# A Minibinder on the Helical Face of a Hemerythrin-Like Protein

The target was a bacterial hemerythrin-like domain-containing protein: MAFIDWNDTYSVGVTHIDNQHKQLVRIINELHDAMGAGKGKEVMGKVLFELIQYVNTHFKTEEEYMVKFGYSDYDSHRYEHEKLTDEVKRFHEDFKSGNAIVTIQIMNFLRNWLLDHILVKDKKFGKFLNEKGLN

The starting design was a 73-residue minibinder: SSELRQVTIRIELLEDGLPALEAAYRAKRAGRPVPPDPYGFAAWSLDELADKVREVRRMLRELRRQRRELEAQ

The site lay on the target's helices, where nonpolar Phe49, Ile52, Val88 and Phe95 sat among polar and charged residues, including Glu50, Gln53, Asn56, Asp86, Lys89 and His92. The binder met it with two helices and the loop between them. Nothing was assayed: every structure and every effect on binding was a model's prediction.

## The first helix and the loop

With R10N/L13F installed, the design was predicted to be a far inferior binder. Its Arg10 had rested against target Asn56, and its Leu13 against target Ile52, Lys89 and His92. The variant could not be placed reliably, so crowding by the aromatic ring remained a conjecture.

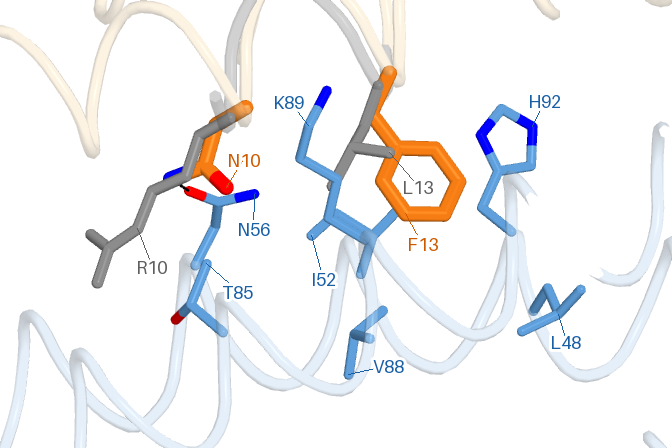
R10N/L13F near target Ile52, Asn56 and His92, with old side chains gray, new ones orange and target residues blue. Dashes in these pictures mark polar contacts in a single prediction; only those that persist from model to model count as bonds in the text.

When it came to R5K/Y39G, modelled binding got worse. Binder Lys5 preserved the salt bridge to target Asp86. In the loop, glycine bonded to the backbone of target Lys46 but surrendered tyrosine's packing against target Gly45, Phe49 and Phe95 and its hydrogen bond to His92, probably the costlier change.

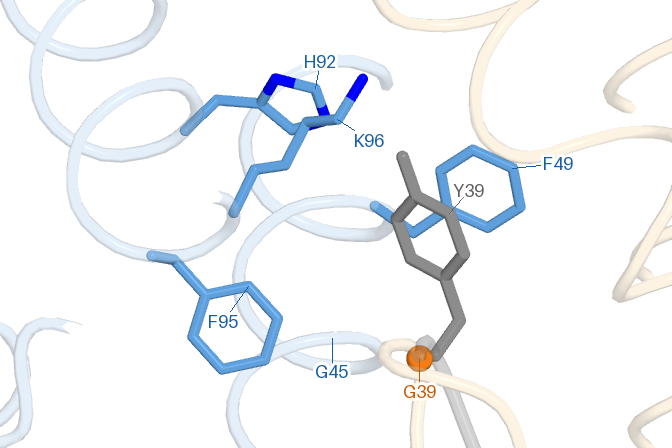
Y39G beside target Phe49, His92 and Phe95.

With P38K/E55S introduced, predicted affinity held about steady, and the starting design remained the running best. Binder Lys38 kept proline's contact with target Phe95 and added a hydrogen bond to the target's Lys96 backbone, while binder position 55 still only grazed the surface.

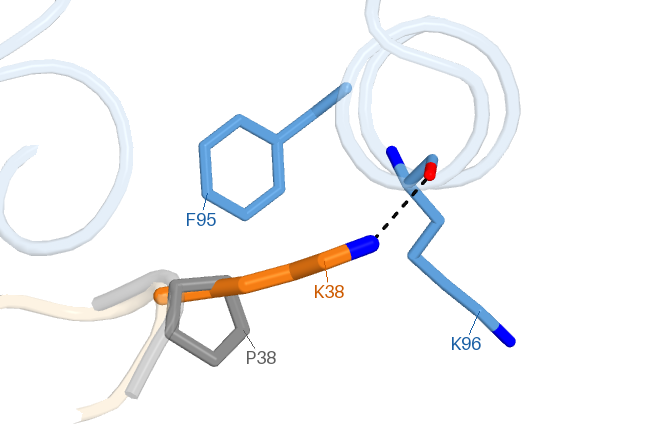
P38K beside target Phe95 and Lys96.

Scoring L13F/L63V suggested far poorer binding, and no dependable pose emerged. Binder Leu63 had merely brushed target Asn56, so suspicion fell again on phenylalanine, perhaps too bulky for the space between target Ile52 and His92.

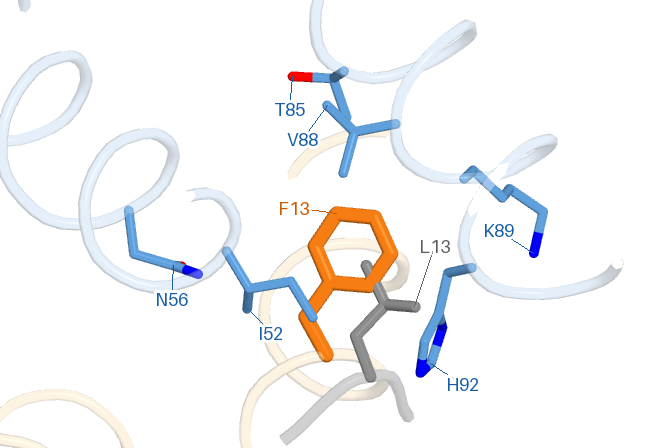
L13F among target Ile52, Val88 and His92.

Carrying I9K/L13M, the design was expected to be an inferior binder. Its Lys9 formed a salt bridge with target Asp86, but its Arg5 lost one to the same partner, suggesting competition. Binder Met13 reached target Val88 while letting go of His92.

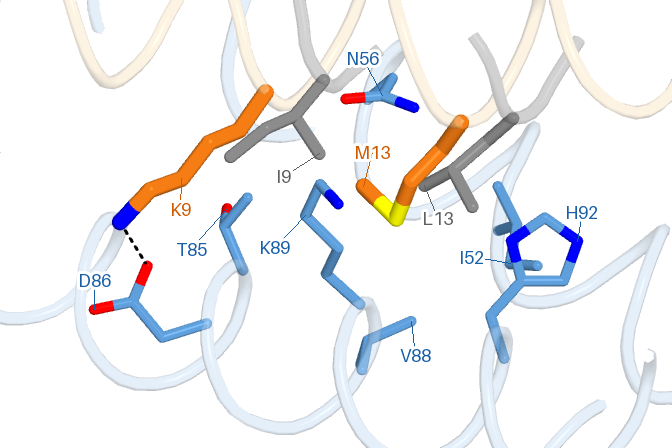
I9K/L13M near target Asp86, Val88 and His92.

For Q6R/P38W, predicted binding worsened. Binder Gln6 had lain against target Glu82 and hydrogen-bonded to Thr85, and binder Pro38 had touched target Phe95. Both replacements were larger, but the uncertain pose left the cause open.

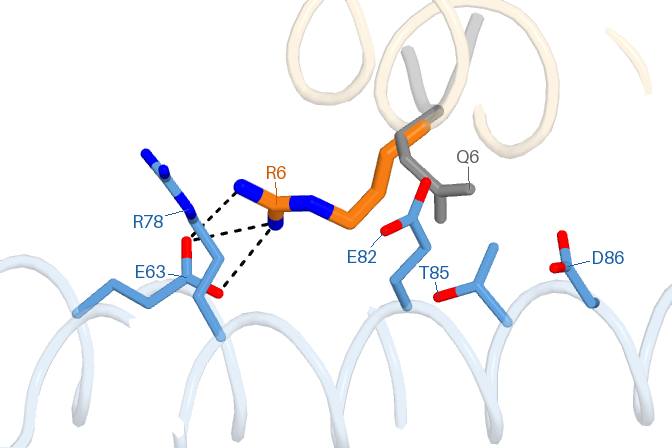
Q6R near target Glu82 and Thr85.

With P38R/V56S introduced, computed affinity rose, and this variant became the running best. Binder Arg38 lay along target Phe95 and Lys96, despite the latter's like charge. On the binder's second helix, Ser56 exchanged valine's contact with target Phe49 for a hydrogen bond to Gln53, while binder Trp44 settled against Phe49. A small hydroxyl plausibly suited the neighboring amide, though neither substitution was tested alone.

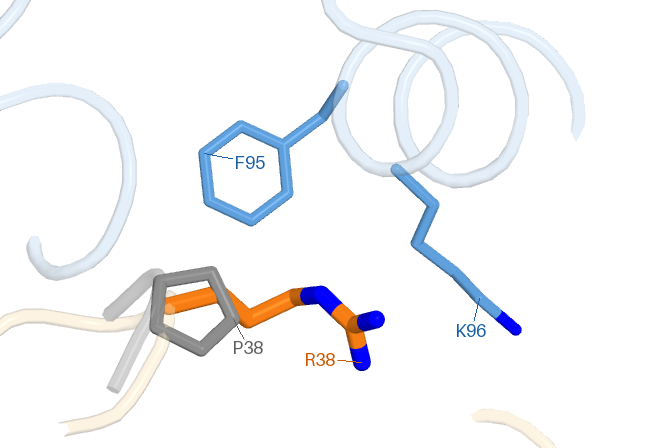
P38R beside target Phe95 and Lys96.

Evaluation of L13G/R38P predicted far poorer binding. Binder Gly13 scarcely reached target Ile52 and His92, and the restored proline only skimmed target Gly45 and Phe95. Binder Leu14 also left Ile52, so removing the side chain probably loosened the surrounding nonpolar packing.

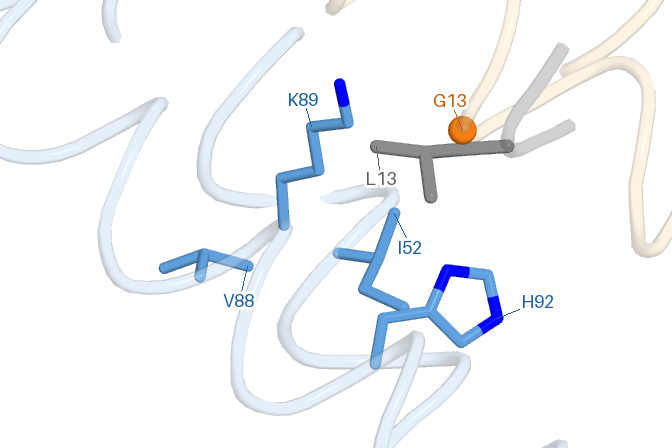
L13G opposite target Ile52 and His92.

## The two helices around target Ile52 and Gln53

With R10P/K52T installed, the model anticipated an inferior binder. Proline gave up arginine's contacts with target Asn56 and Phe59 and, lacking a backbone amide hydrogen, may have strained the first helix. Binder position 52 shifted from target Gln53 to Phe49.

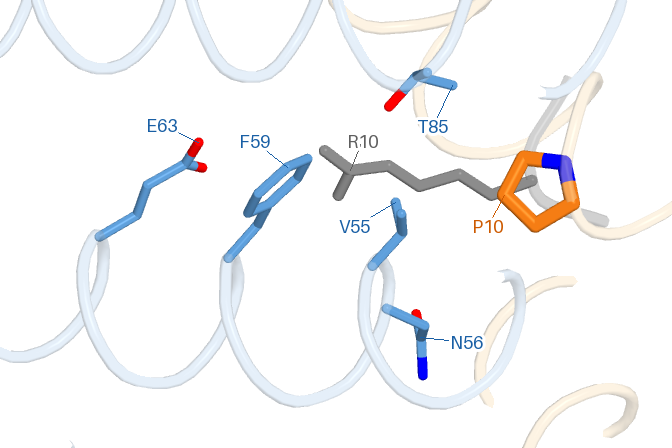
R10P near target Asn56, Phe59 and Thr85.

As for E48W/K52L, computed binding got much worse, with no trustworthy pose. Binder Glu48 had formed a salt bridge with target Lys46, and binder Lys52 had leaned on target Gln53. Hydrophobic replacements presumably matched this polar edge badly.

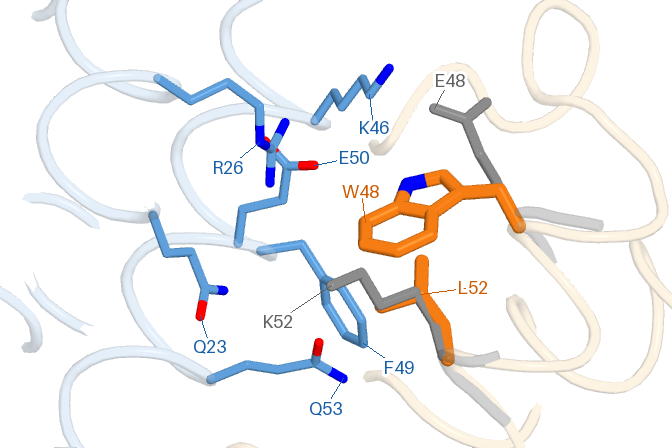
E48W/K52L laid onto the earlier design's pose, near target Lys46, Glu50 and Gln53.

After R38I/L63K, predicted affinity was essentially unchanged, and neither substitution was kept. Binder Ile38 covered target Phe95 and Lys96 as arginine had, suggesting that a charge there was dispensable. Binder Lys63, like leucine, hardly met target Asn56.

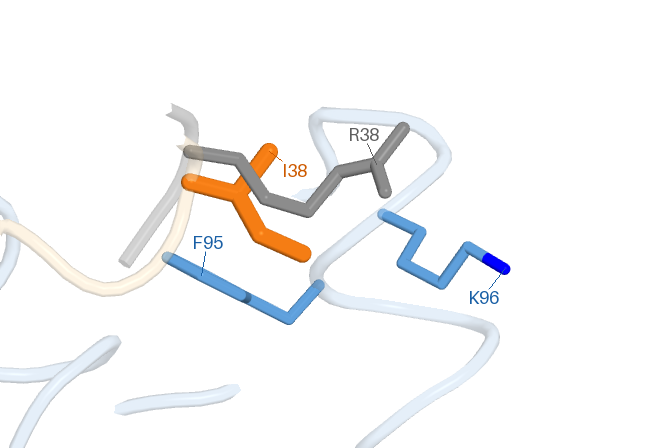
R38I beside target Phe95 and Lys96.

Scoring L13I/E55F suggested far better binding, making this variant the running best. Binder Ile13 retained target Ile52 and His92 and added Val88. Binder Phe55 lay against target Gln53, where glutamate had made no lasting contact, and binder Arg10 gained packing on target Ile52 and a hydrogen bond to Asn56. Isoleucine's branching near the backbone may have fitted the recess more closely, but its share could not be separated from that of the new ring.

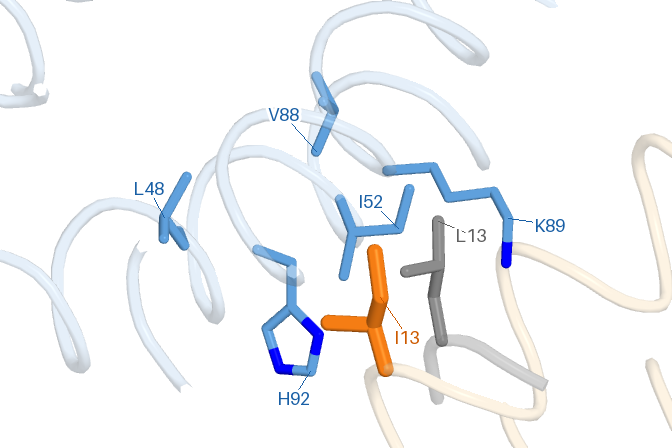
L13I among target Ile52, Val88 and His92.

With I13L/L18F in place, the design was predicted to be a much weaker binder. Its Leu13 lost target Val88, and its Arg10 lost the newly acquired contacts. Binder Phe18 gave up only a faint touch on target Phe49. Because Phe55 remained on the binder, this supported a role for isoleucine, although Phe18 could also have done harm.

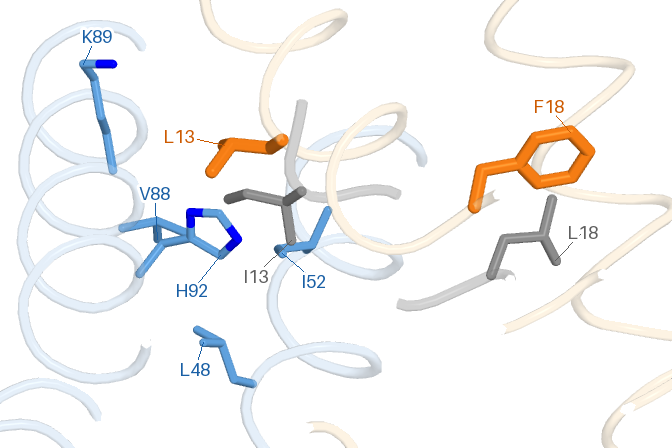
I13L/L18F with target Ile52, Val88 and His92.

When it came to A43S/K52Q, modelled binding deteriorated sharply. In the running best, binder Lys52 formed a salt bridge with target Glu50; neutral glutamine rested on target Phe49 instead. Binder Ser43 lost only a glancing contact with target Lys46, making the missing charge pair the likelier cause.

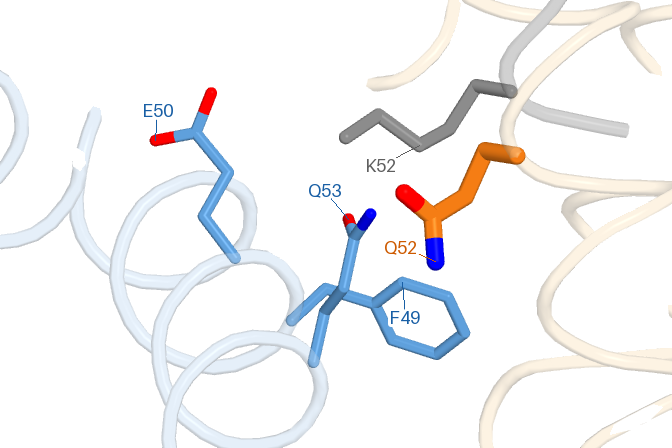
K52Q near target Phe49, Glu50 and Gln53.

## The nonpolar patch and its rim

With I9H/L14I introduced, predicted affinity fell steeply. Binder Ile9 had packed against target Thr85 and Lys89, and binder Leu14 against target Phe49, Ile52 and Gln53. A polar ring or altered branching might have disturbed that fit, but no reliable pose showed how.

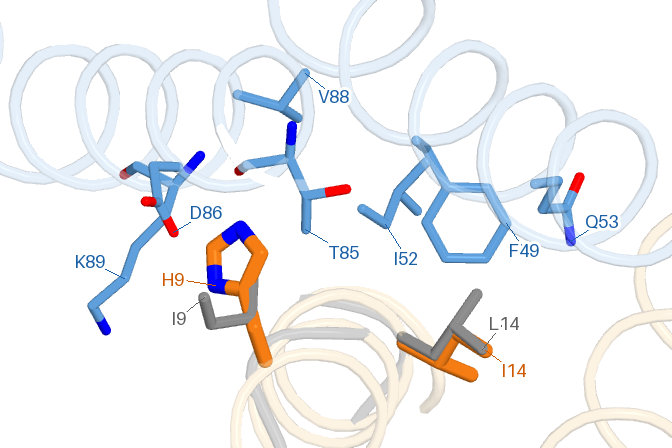
I9H/L14I laid onto the earlier design's pose, near target Phe49, Ile52, Thr85 and Lys89.

Modelling Y39K/W44K pointed to far poorer binding and left the placement uncertain. Binder Tyr39 had spanned target Phe49 and Phe95 while hydrogen-bonding to His92, and binder Trp44 had covered target Lys46 and Glu50. The lysines removed broad aromatic surfaces and may have been repelled by Lys46.

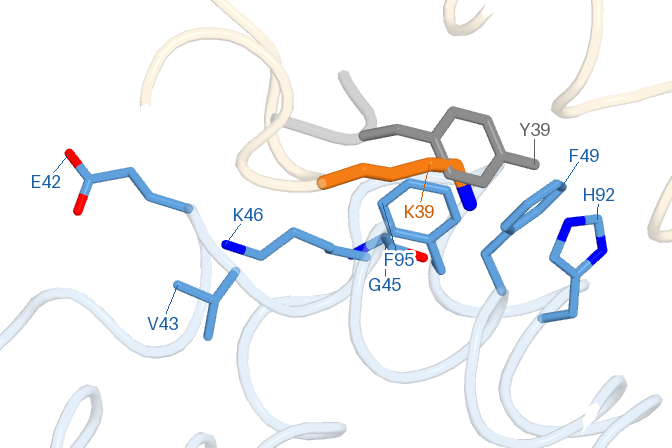
Y39K laid onto the earlier design's pose, near target Lys46, Phe49 and Phe95.

With R10F/M59Q installed, an inferior binder was predicted. Its Phe10 added contacts with target Val55 and Thr85 but lost arginine's hydrogen bond to Asn56. Its Gln59 left target Asn56 and hydrogen-bonded to Thr57 and the Gln53 backbone. Losses elsewhere, including binder Leu14's contact with target Ile52, may have outweighed these additions.

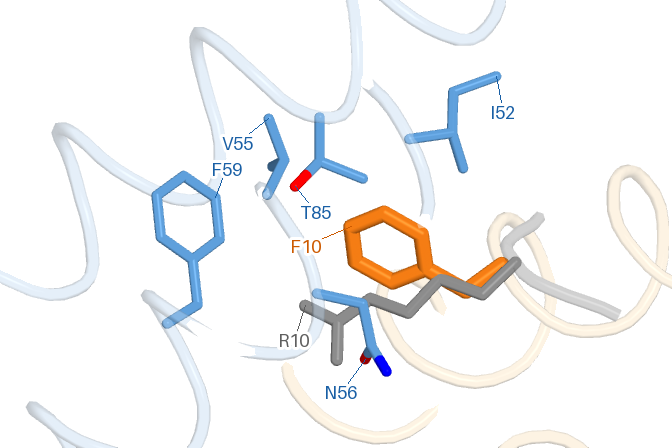
R10F near target Ile52, Val55 and Asn56.

In the case of R10F/K52Q, expected binding got far worse. The binder lacked both the hydrogen bond to target Asn56 and the salt bridge to target Glu50. Additional nonpolar contact apparently did not repay the loss of these polar pairings.

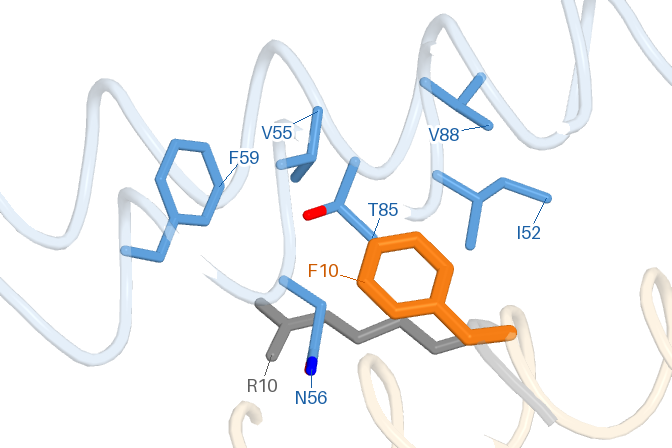
R10F beside target Asn56, Thr85 and Val88.

With I9L/D16E introduced, computed affinity dropped greatly. Binder Ile9 had rested on target Thr85 and Lys89, and binder Asp16 on target His92 and Lys96. Both substitutions preserved chemical character, hinting that shape or length mattered, but there was no credible pose to explain the result.

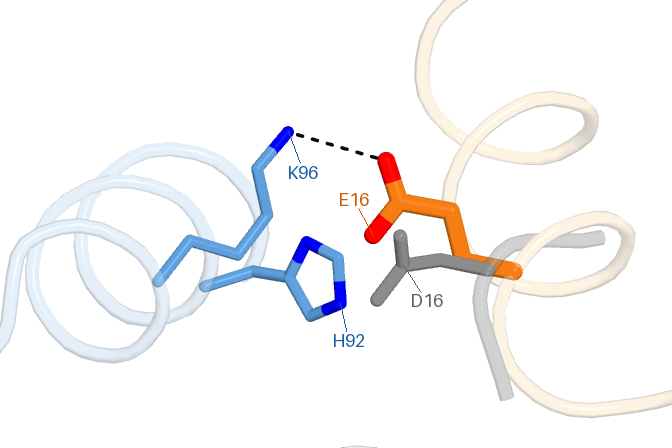
D16E beside target His92 and Lys96.

## The assembled interface

The overall best design carried L13I/P38R/E55F/V56S and was predicted to bind far better than the start, with a confidently modelled interface: SSELRQVTIRIEILEDGLPALEAAYRAKRAGRPVPPDRYGFAAWSLDELADKVRFSRRMLRELRRQRRELEAQ

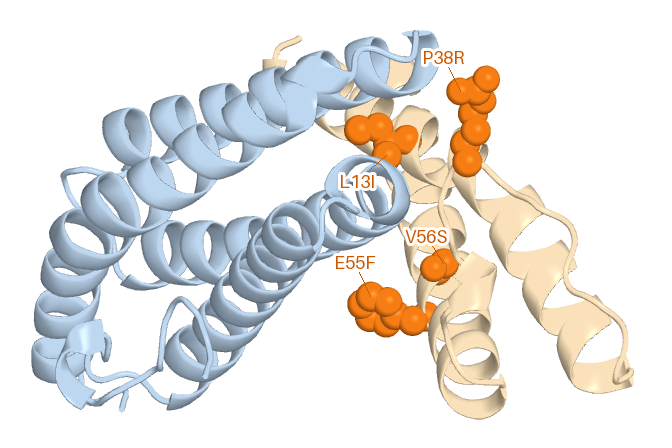
The final complex, with the target pale blue, the binder pale orange and side chains that differ from the start as orange spheres.

Since substitutions always came in pairs, preferences at single positions remained inferences. The predictions favored a closely fitted aliphatic center on the binder's first helix: Ile13 touching target Ile52, Val88 and His92 together, flanked by binder Ile9 and Leu14. In the binder's loop they favored aromatic Tyr39 and Trp44, while position 38 accepted either arginine or isoleucine.

Around this center, the predictions favored matched polar partners: binder Arg10 with target Asn56, binder Lys52 with target Glu50, and binder Ser56 with target Gln53, against which binder Phe55 also lay. They disfavored glycine or phenylalanine at binder position 13, proline within the first helix, stripping the loop of its rings, and trading an established hydrogen bond or salt bridge for more hydrophobic surface.